Mutating a minibinder against a bacterial oxidoreductase molybdopterin-binding domain-containing protein

Target sequence: MGTQALPQAATPAEPGRLTVTGAVERPLNLQISDLEKMPHASVEVKGHDGSLTTYEGAPLAELLKSAGAPIGEKLRGANMASYVLAQAKDGYRVVFALPELDAAFTDSKVLVAYAANGKPLPDGQGPFRIVAPQDKRPARWIRMLQRIEVVKVQ

Starting binder sequence: ESESEDEDNWTAEQYIEALERIIEAYREDAEQNPRPPDEDGEPPDEEDVERIREAFRRAMRAALAESS

Structure prediction before any mutation:
Amino acid sequence: MGTQALPQAATPAEPGRLTVTGAVERPLNLQISDLEKMPHASVEVKGHDGSLTTYEGAPLAELLKSAGAPIGEKLRGANMASYVLAQAKDGYRVVFALPELDAAFTDSKVLVAYAANGKPLPDGQGPFRIVAPQDKRPARWIRMLQRIEVVKVQ
Amino acid sequence: ESESEDEDNWTAEQYIEALERIIEAYREDAEQNPRPPDEDGEPPDEEDVERIREAFRRAMRAALAESS
């Protein structure tokens, strides 16, 4: 009895997904290849030690637009009480207001990054992280991003 | 009674109240997750908070102008 088994790809890392849920029309469950199909953006930043890192990814606003979050022309009235809760694998969470993510109301671009200096993010940071270049402090540069939830406050 | 429900027709006071609730959520999460491991976990700066307020106020002004 001979069985010719095809090689099976290694099981993808279980936290290789990024979800977009909550007050959205179309919940998403994304992997890196999905973000690579979205509009690309990059941000060059200087680390504490003076080193330069170029992060590459998709604008957070593009993920929200794809999910049908209440941004753009819908960002008024009760929808303005909505915010983004971004959560890391270890439970660390940060908040973004929707207007600060909308190009109509801010010049800076918050990025969901999947690469740094042309390489996948290191294990301690990836596969996704937030890059918020307008922030003075990196508190919202969340690592190991797993979940984006749009919360609508009543 | 001919009042149509217009969830998009808010007053400035309603917008400011919403902004303050969002800022409180922002600060409350930072305090409930006081885990700033390295450069990525540092607490928010008040200049960053003010930038959020400014973006919100721009959106508020645009929304109020459309309902006038």

All structures and binding effects described here were predicted by computation, not measured.

1. The first variant changed the binder's Asp8 to Gly, Tyr26 to Trp, Phe56 to Tyr and Glu66 to Lys. Asp8 had touched the target's Arg76 and Glu66 had formed a salt bridge with it, while Tyr26 lay against target Val95 and Arg140, and Phe56 against Met80 and Pro99. The result was a large predicted loss, with no reliable binding mode. Lysine facing an arginine was one plausible cause, but the mutations could not be separated.

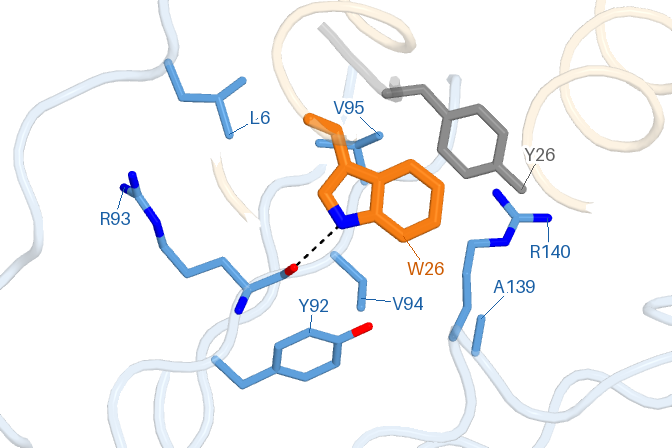
Tyr26 to Trp near target Val95 and Arg140, with the old side chain gray, the new one orange and target residues blue. Only one of the repeated predictions is pictured each time, with dashes for its possible hydrogen bonds; the text goes by what most predictions agree on, which may be fewer bonds.

2. Trp10 to Val came with Tyr26 to Val, Asp45 to Glu and Ala62 to Ile. Trp10 had covered target Gly77, Ala78 and Ala81, Tyr26 met Val95 and Arg140, Asp45 paired with Arg137, and Ala62 touched Phe105. This variant underperformed badly in silico. The binder shifted, Val10 only grazed Gly77, Val26 kept just Val95, and Glu45 found no stable partner. Shrinking two aromatics probably removed too much buried surface.

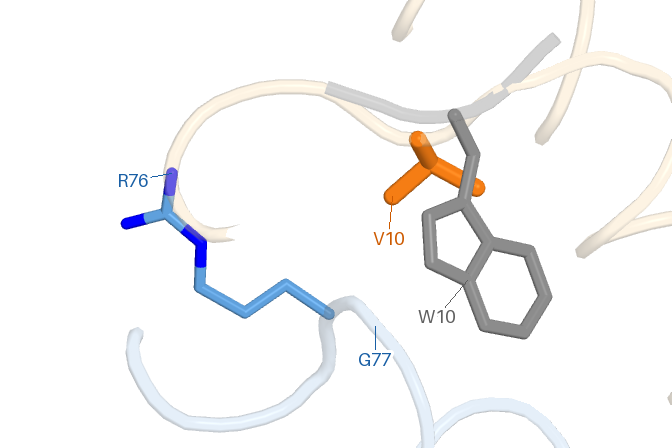
Trp10 to Val by target Arg76 and Gly77, with the old binder superposed on the new pose.

3. Asn33 to Tyr altered a binder loop residue resting on the target's Tyr92. The predicted effect was strongly negative. The new ring met target Gly91 and Arg93 instead, and binder Asp45 and Asp48 lost contacts farther along. The loop may have been unable to house so large a residue without moving.

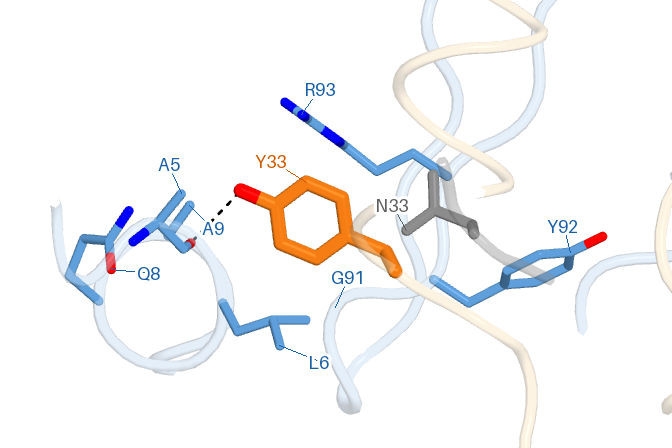
Asn33 to Tyr beside target Gly91, Tyr92 and Arg93.

4. Next came Tyr15 to Arg, Ala25 to Asn, Arg35 to Met and Asp40 to Glu. Tyr15 had hydrogen-bonded to the backbone of target Gly77 and leaned on Met80; Ala25 touched Tyr83, Arg35 touched Tyr92, and Asp40 skimmed Pro138 and Ala139. The predicted loss was large, and the complex could not be modelled dependably. Putting charged or polar groups at the packing positions 15 and 25 may have contributed.

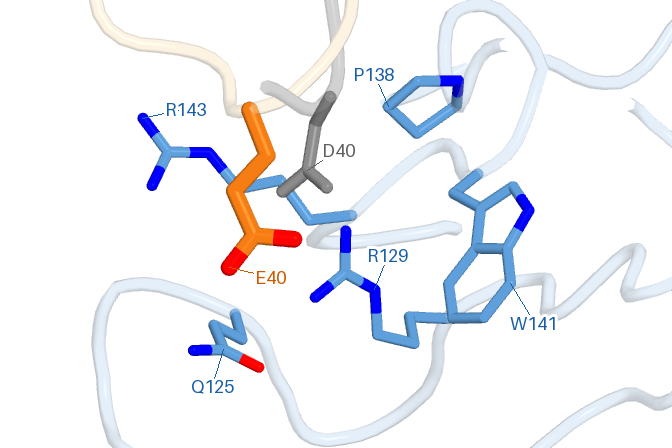
Asp40 to Glu near target Pro138, Trp141 and Arg143.

5. This variant combined Glu7 to Leu, Glu42 to Phe, Asp48 to Leu and Ile52 to Ala. Glu7 had made a main-chain hydrogen bond with target Ala78, and Glu42 brushed Arg137 and Ala139. Asp48 hydrogen-bonded to the backbone of target Lys136 and Arg137, close to the like-charged Asp135, while Ile52 touched Glu100. In silico it fell far short of the incumbent, the best design so far. With no trustworthy pose, the cause remained open.

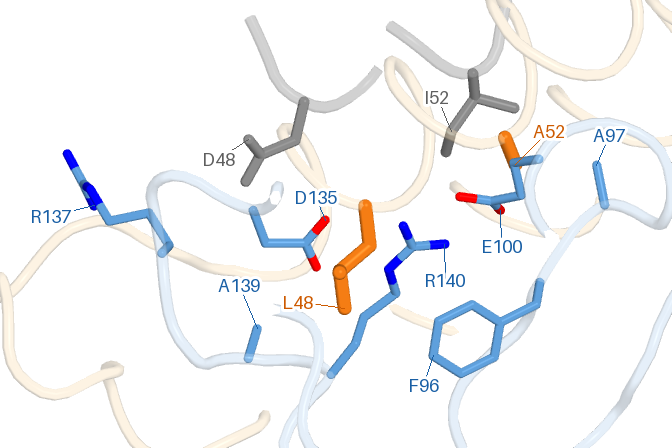
Asp48 to Leu and Ile52 to Ala near target Glu100, Asp135 and Arg140, superposed on the earlier pose.

6. Arg58 to Trp replaced a residue of the binder's second helix that lay against target Phe105. The predicted effect was negative. Tryptophan still touched Phe105, while binder Tyr26, Asn33 and Asp45 lost contacts elsewhere. An aromatic pairing apparently offered no advantage, though the contacts did not clearly explain the loss.

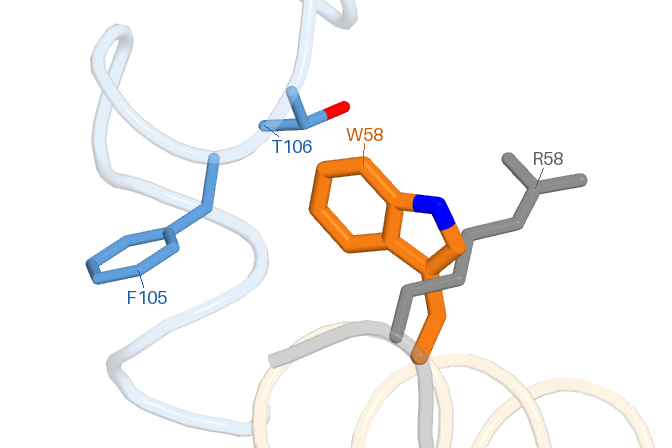
Arg58 to Trp by target Phe105 and Thr106, with the old binder superposed on the new pose.

7. Phe56 to Met removed the ring that sat against the target's Met80 and Pro99. A large predicted loss followed. Methionine reached target Ala97 and Pro99 but no longer Met80, suggesting that a slim, flexible chain filled this hydrophobic patch less well than phenylalanine.

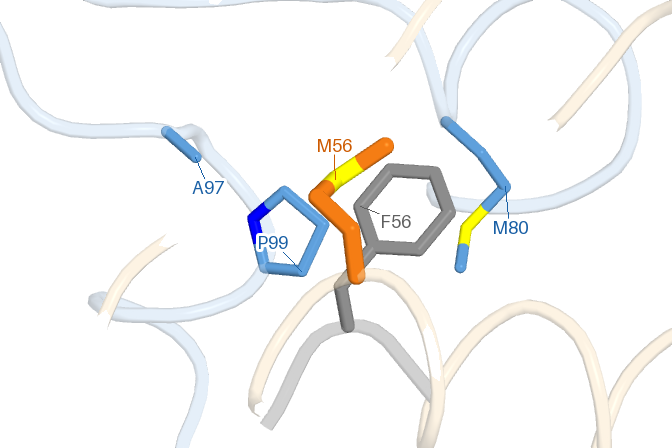
Phe56 to Met among target Met80, Ala97 and Pro99.

8. Arg58 to Trp returned with Asp8 to Ser, Asn33 to Ser and Glu39 to His. The original residues had touched target Phe105, Arg76 and Tyr92 and formed a salt bridge with Arg143, respectively. The variant underperformed in silico. Trp58 stayed on Phe105, Ser8 had no lasting contact, Ser33 hydrogen-bonded to the backbone of target Arg93, and His39 lay against Tyr92 and Arg143 without a salt bridge. Trp58, unfavorable alone, might have accounted for the loss.

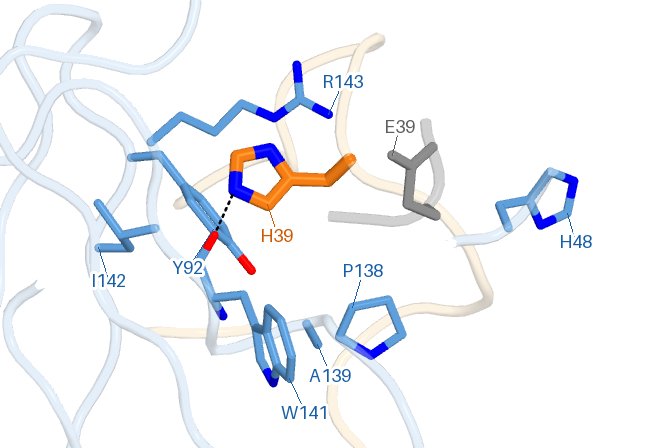
Glu39 to His near target Tyr92 and Arg143.

9. Asp29 to Glu, Glu39 to Leu, Asp48 to Glu and Ile52 to Glu were made together. Asp29 and Glu39 had formed salt bridges with target Arg93 and Arg143, while Asp48 sat near Asp135 and Ile52 against Glu100. The predicted effect was severely negative, leaving no credible pose. Glutamates at 48 and 52 would have faced acidic target residues, so repulsion was a reasonable suspect.

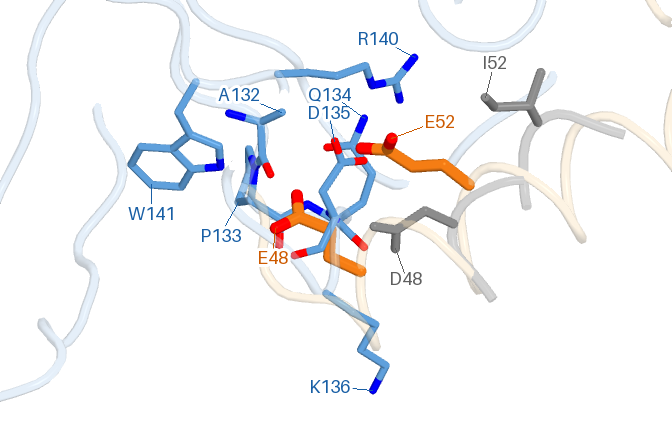
Asp48 to Glu and Ile52 to Glu near target Asp135, Lys136 and Arg140, superposed on the earlier pose.

10. Glu7 to Ala and Glu39 to Leu accompanied Arg51 to His and Ala59 to Leu. Glu7 had bonded to target Ala78 and Glu39 to Arg143. Arg51 held the backbone of target Gln134 and paired with Asp135, and Ala59 nestled among Met80, Pro99 and Phe105. This set brought a large predicted loss. The binder moved, His51 only brushed Asp135 and Lys136, and Leu59 met Glu100 instead. Histidine was probably too short, and leucine perhaps a poor fit for alanine's niche.

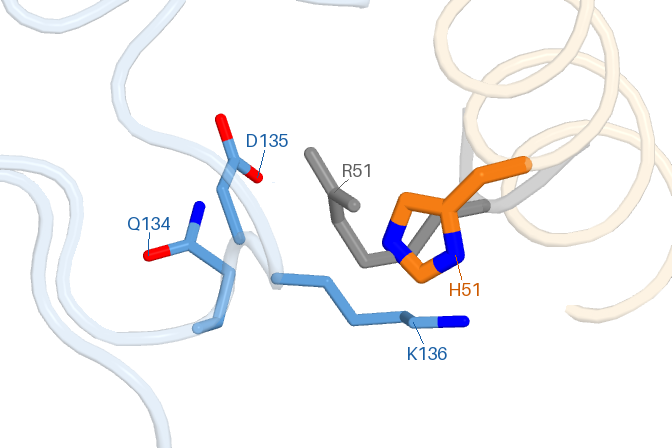
Arg51 to His by target Gln134, Asp135 and Lys136, with the old binder superposed on the new pose.

11. Asp48 to Ala removed the carboxylate that hydrogen-bonded to the backbone of target Lys136 and Arg137 while sitting near Asp135. It outperformed the incumbent in silico and replaced it. Ala48 rested against target Arg140, and binder Arg51 drew into closer contact with Asp135. Relieving repulsion seems to have outweighed losing the hydrogen bonds. Leucine had also removed this charge in variant 5, but it was bulkier and came with other mutations.

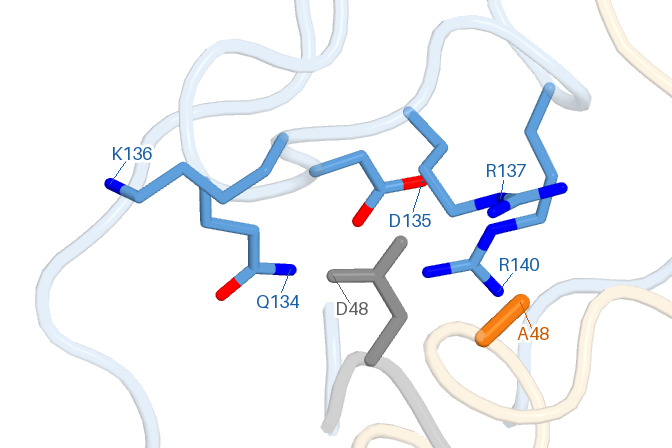
Asp48 to Ala near target Asp135, Lys136, Arg137 and Arg140.

12. On the Ala48 background came Trp10 to Pro, Pro36 to Tyr, Arg51 to Thr and Ala55 to Asp. Trp10 had covered target Gly77 and Ala78, Pro36 grazed Asp90, Arg51 held Gln134 and Asp135, and Ala55 touched Pro99 and Glu100. The variant underperformed heavily in silico and had no dependable pose. Losing the tryptophan, losing the salt bridge or placing an acid beside Glu100 could each have contributed.

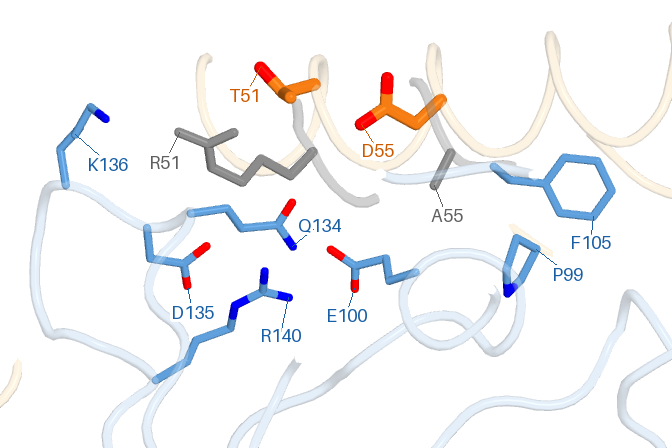
Arg51 to Thr and Ala55 to Asp near target Glu100, Gln134 and Asp135, superposed on the earlier pose.

13. The next mutations were Ile22 to Phe, Glu39 to Asp, Phe56 to Trp and Ala59 to His. Ile22 had touched target Ala81, Tyr83 and Val153, Glu39 paired with Arg143, Phe56 met Met80, and Ala59 sat among Met80, Pro99 and Phe105. The predicted loss was large. His59 gained a hydrogen bond to target Asp102 and Phe22 reached Val95 and Ala97, but binder Ala18, Arg21 and Ala25 lost contacts, as did the shortened residue 39 with Arg143. The bulkier residues may have levered the first helix away.

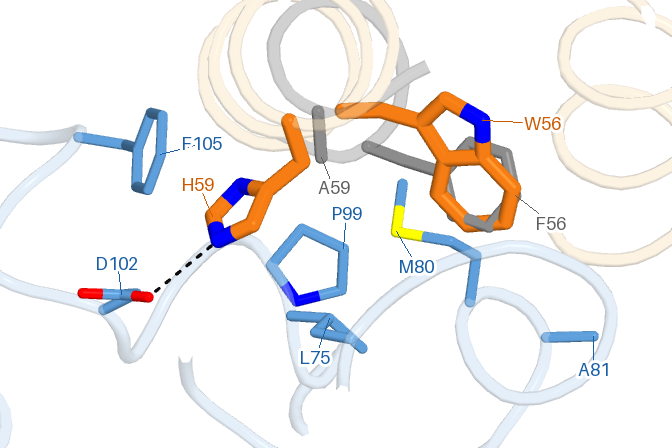
Ala59 to His and Phe56 to Trp among target Met80, Pro99, Asp102 and Phe105.

14. Ala63 to Asn changed a residue that only skimmed the target's Arg76. The predicted effect was neutral, and the incumbent stayed. Asparagine leaned on Arg76 and hydrogen-bonded to the backbone of target Leu75. At this edge of the interface, the new bond perhaps merely replaced one with water.

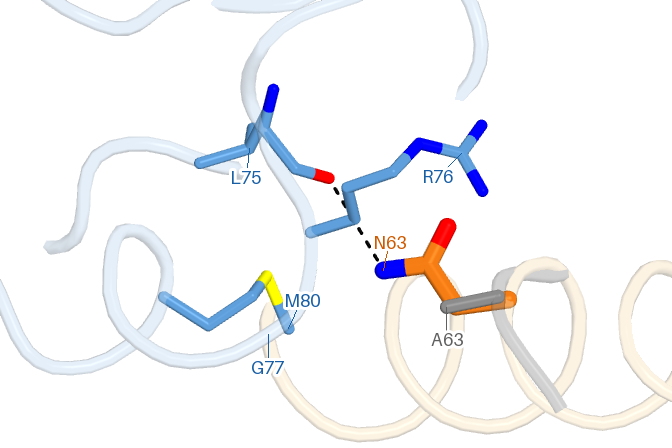
Ala63 to Asn beside target Leu75 and Arg76.

15. Glu5 to Ile, Asp29 to Leu, Pro36 to Tyr and Ile52 to Met were combined. Glu5 had no stable partner, Asp29 formed a salt bridge with target Arg93, Pro36 grazed Asp90, and Ile52 touched Ala97 and Glu100. The result was a predicted gain, and all four mutations passed into the new incumbent. Leu29 lay against target Leu85 and Arg93, Tyr36 hydrogen-bonded to Asp90, Met52 kept isoleucine's partners, and Ile5 remained free. Hydrophobic packing at 29 and the new bond at 36 were plausible contributors, but neither was tested alone, and Tyr36 had also appeared in the much poorer variant 12.

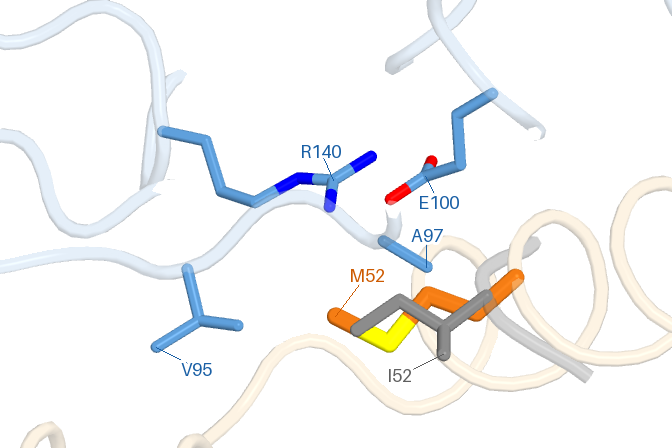
Ile52 to Met among target Val95, Ala97, Glu100 and Arg140.

16. Glu47 to Asp shortened a side chain in marginal contact with target Lys136. In silico the variant was level with the incumbent and was not kept. Asp47 settled against Lys136, while binder Arg51 lost its salt bridge to target Asp135. Either the changes offset each other or that bridge was not essential.

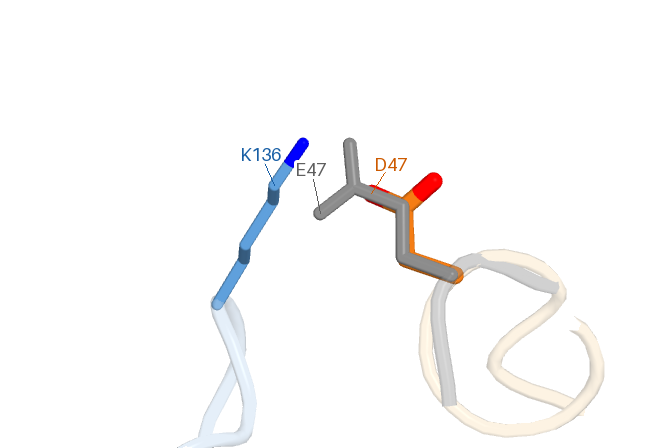
Glu47 to Asp beside target Lys136.

17. Ala55 to Asn put an amide where a methyl group had touched target Pro99 and Glu100. Predicted binding was essentially unchanged, so alanine stayed. Asparagine kept the same neighbors, suggesting room for a modest uncharged residue but no reward for it.

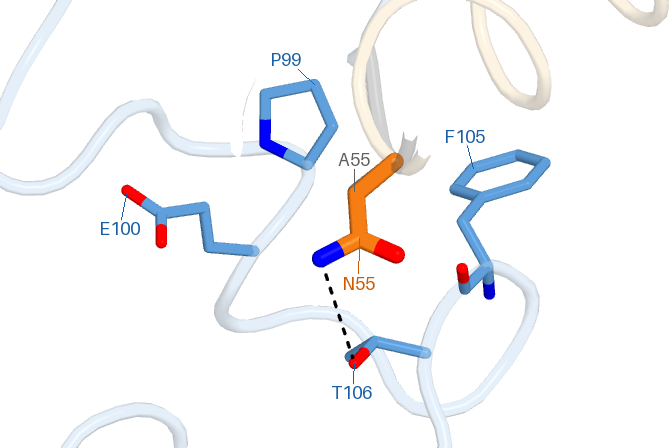
Ala55 to Asn near target Pro99, Glu100 and Phe105.

18. Glu39 to Asp was made alone, at a residue that by now merely brushed target Pro138. There was no appreciable predicted effect, and the incumbent stood. Asp39 made only glancing contact with target Arg143, so neither acid seemed to contribute much in this background.

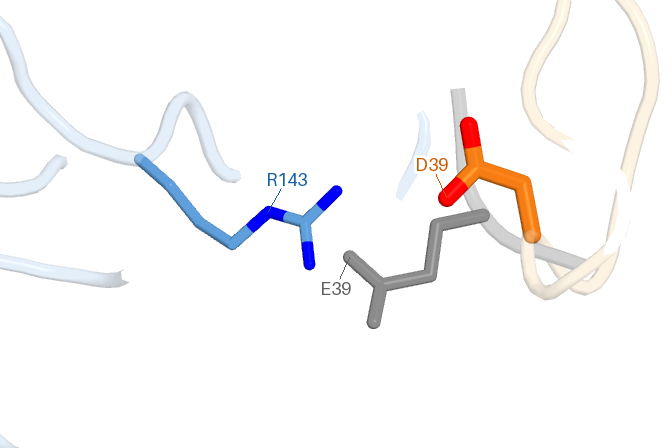
Glu39 to Asp near target Arg143.

19. Tyr26 to Arg, Arg51 to Ala, Arg58 to Leu and Glu66 to Leu were made together. Tyr26 had lain against target Val95 and Arg140, Arg51 held Gln134 and Asp135, Arg58 touched Phe105 and hydrogen-bonded to its backbone, and Glu66 paired with Arg76. The predicted effect was strongly negative, and no reliable complex emerged. Stripping several polar anchors while placing an arginine near Arg140 was probably too much at once.

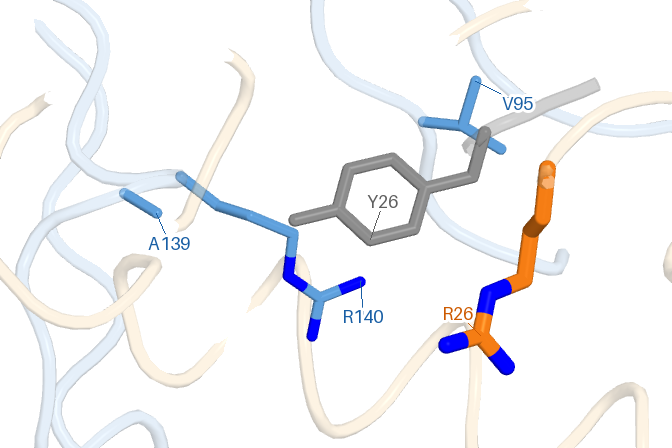
Tyr26 to Arg near target Val95, Ala139 and Arg140, superposed on the earlier pose.

The best design was variant 15, carrying Glu5 to Ile, Asp29 to Leu, Pro36 to Tyr, Asp48 to Ala and Ile52 to Met. It outperformed the starting binder in silico, and its interface was modelled with confidence.

Final binder sequence: ESESIDEDNWTAEQYIEALERIIEAYRELAEQNPRYPDEDGEPPDEEAVERMREAFRRAMRAALAESS

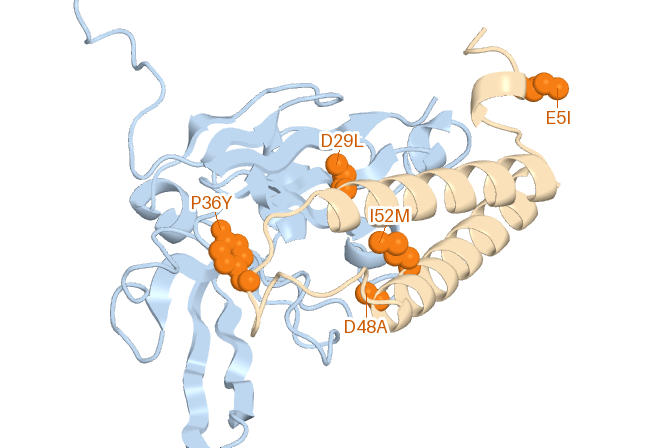
The final complex, with the target pale blue, the binder pale orange and side chains that differ from the start as orange spheres.

The predictions favor a binder that covers this target's hydrophobic surface with closely fitted side chains. Binder Phe56 and a small Ala59 sat on target Met80 and Pro99, Trp10 and Tyr15 covered the stretch from Gly77 to Ala81, and Ile22, Ala25, Tyr26 and Leu29 followed Tyr83, Val95 and Leu85. Around them, the favored design placed binder Arg51 at target Gln134 and Asp135, Arg58 at the backbone of Phe105, Glu66 at Arg76 and Tyr36 at Asp90.

Single mutations gave the firmest guidance: the predictions favor a small, uncharged residue at binder position 48, phenylalanine over methionine at 56, asparagine over tyrosine at 33, and arginine over tryptophan at 58. Positions 39, 47, 55 and 63 tolerated modest substitutions without predicted gain. More tentatively, since the evidence came from combined mutations, the predictions argue against shrinking the aromatics at 10 and 26, enlarging residues 22 and 59, or adding acids opposite the target's Glu100.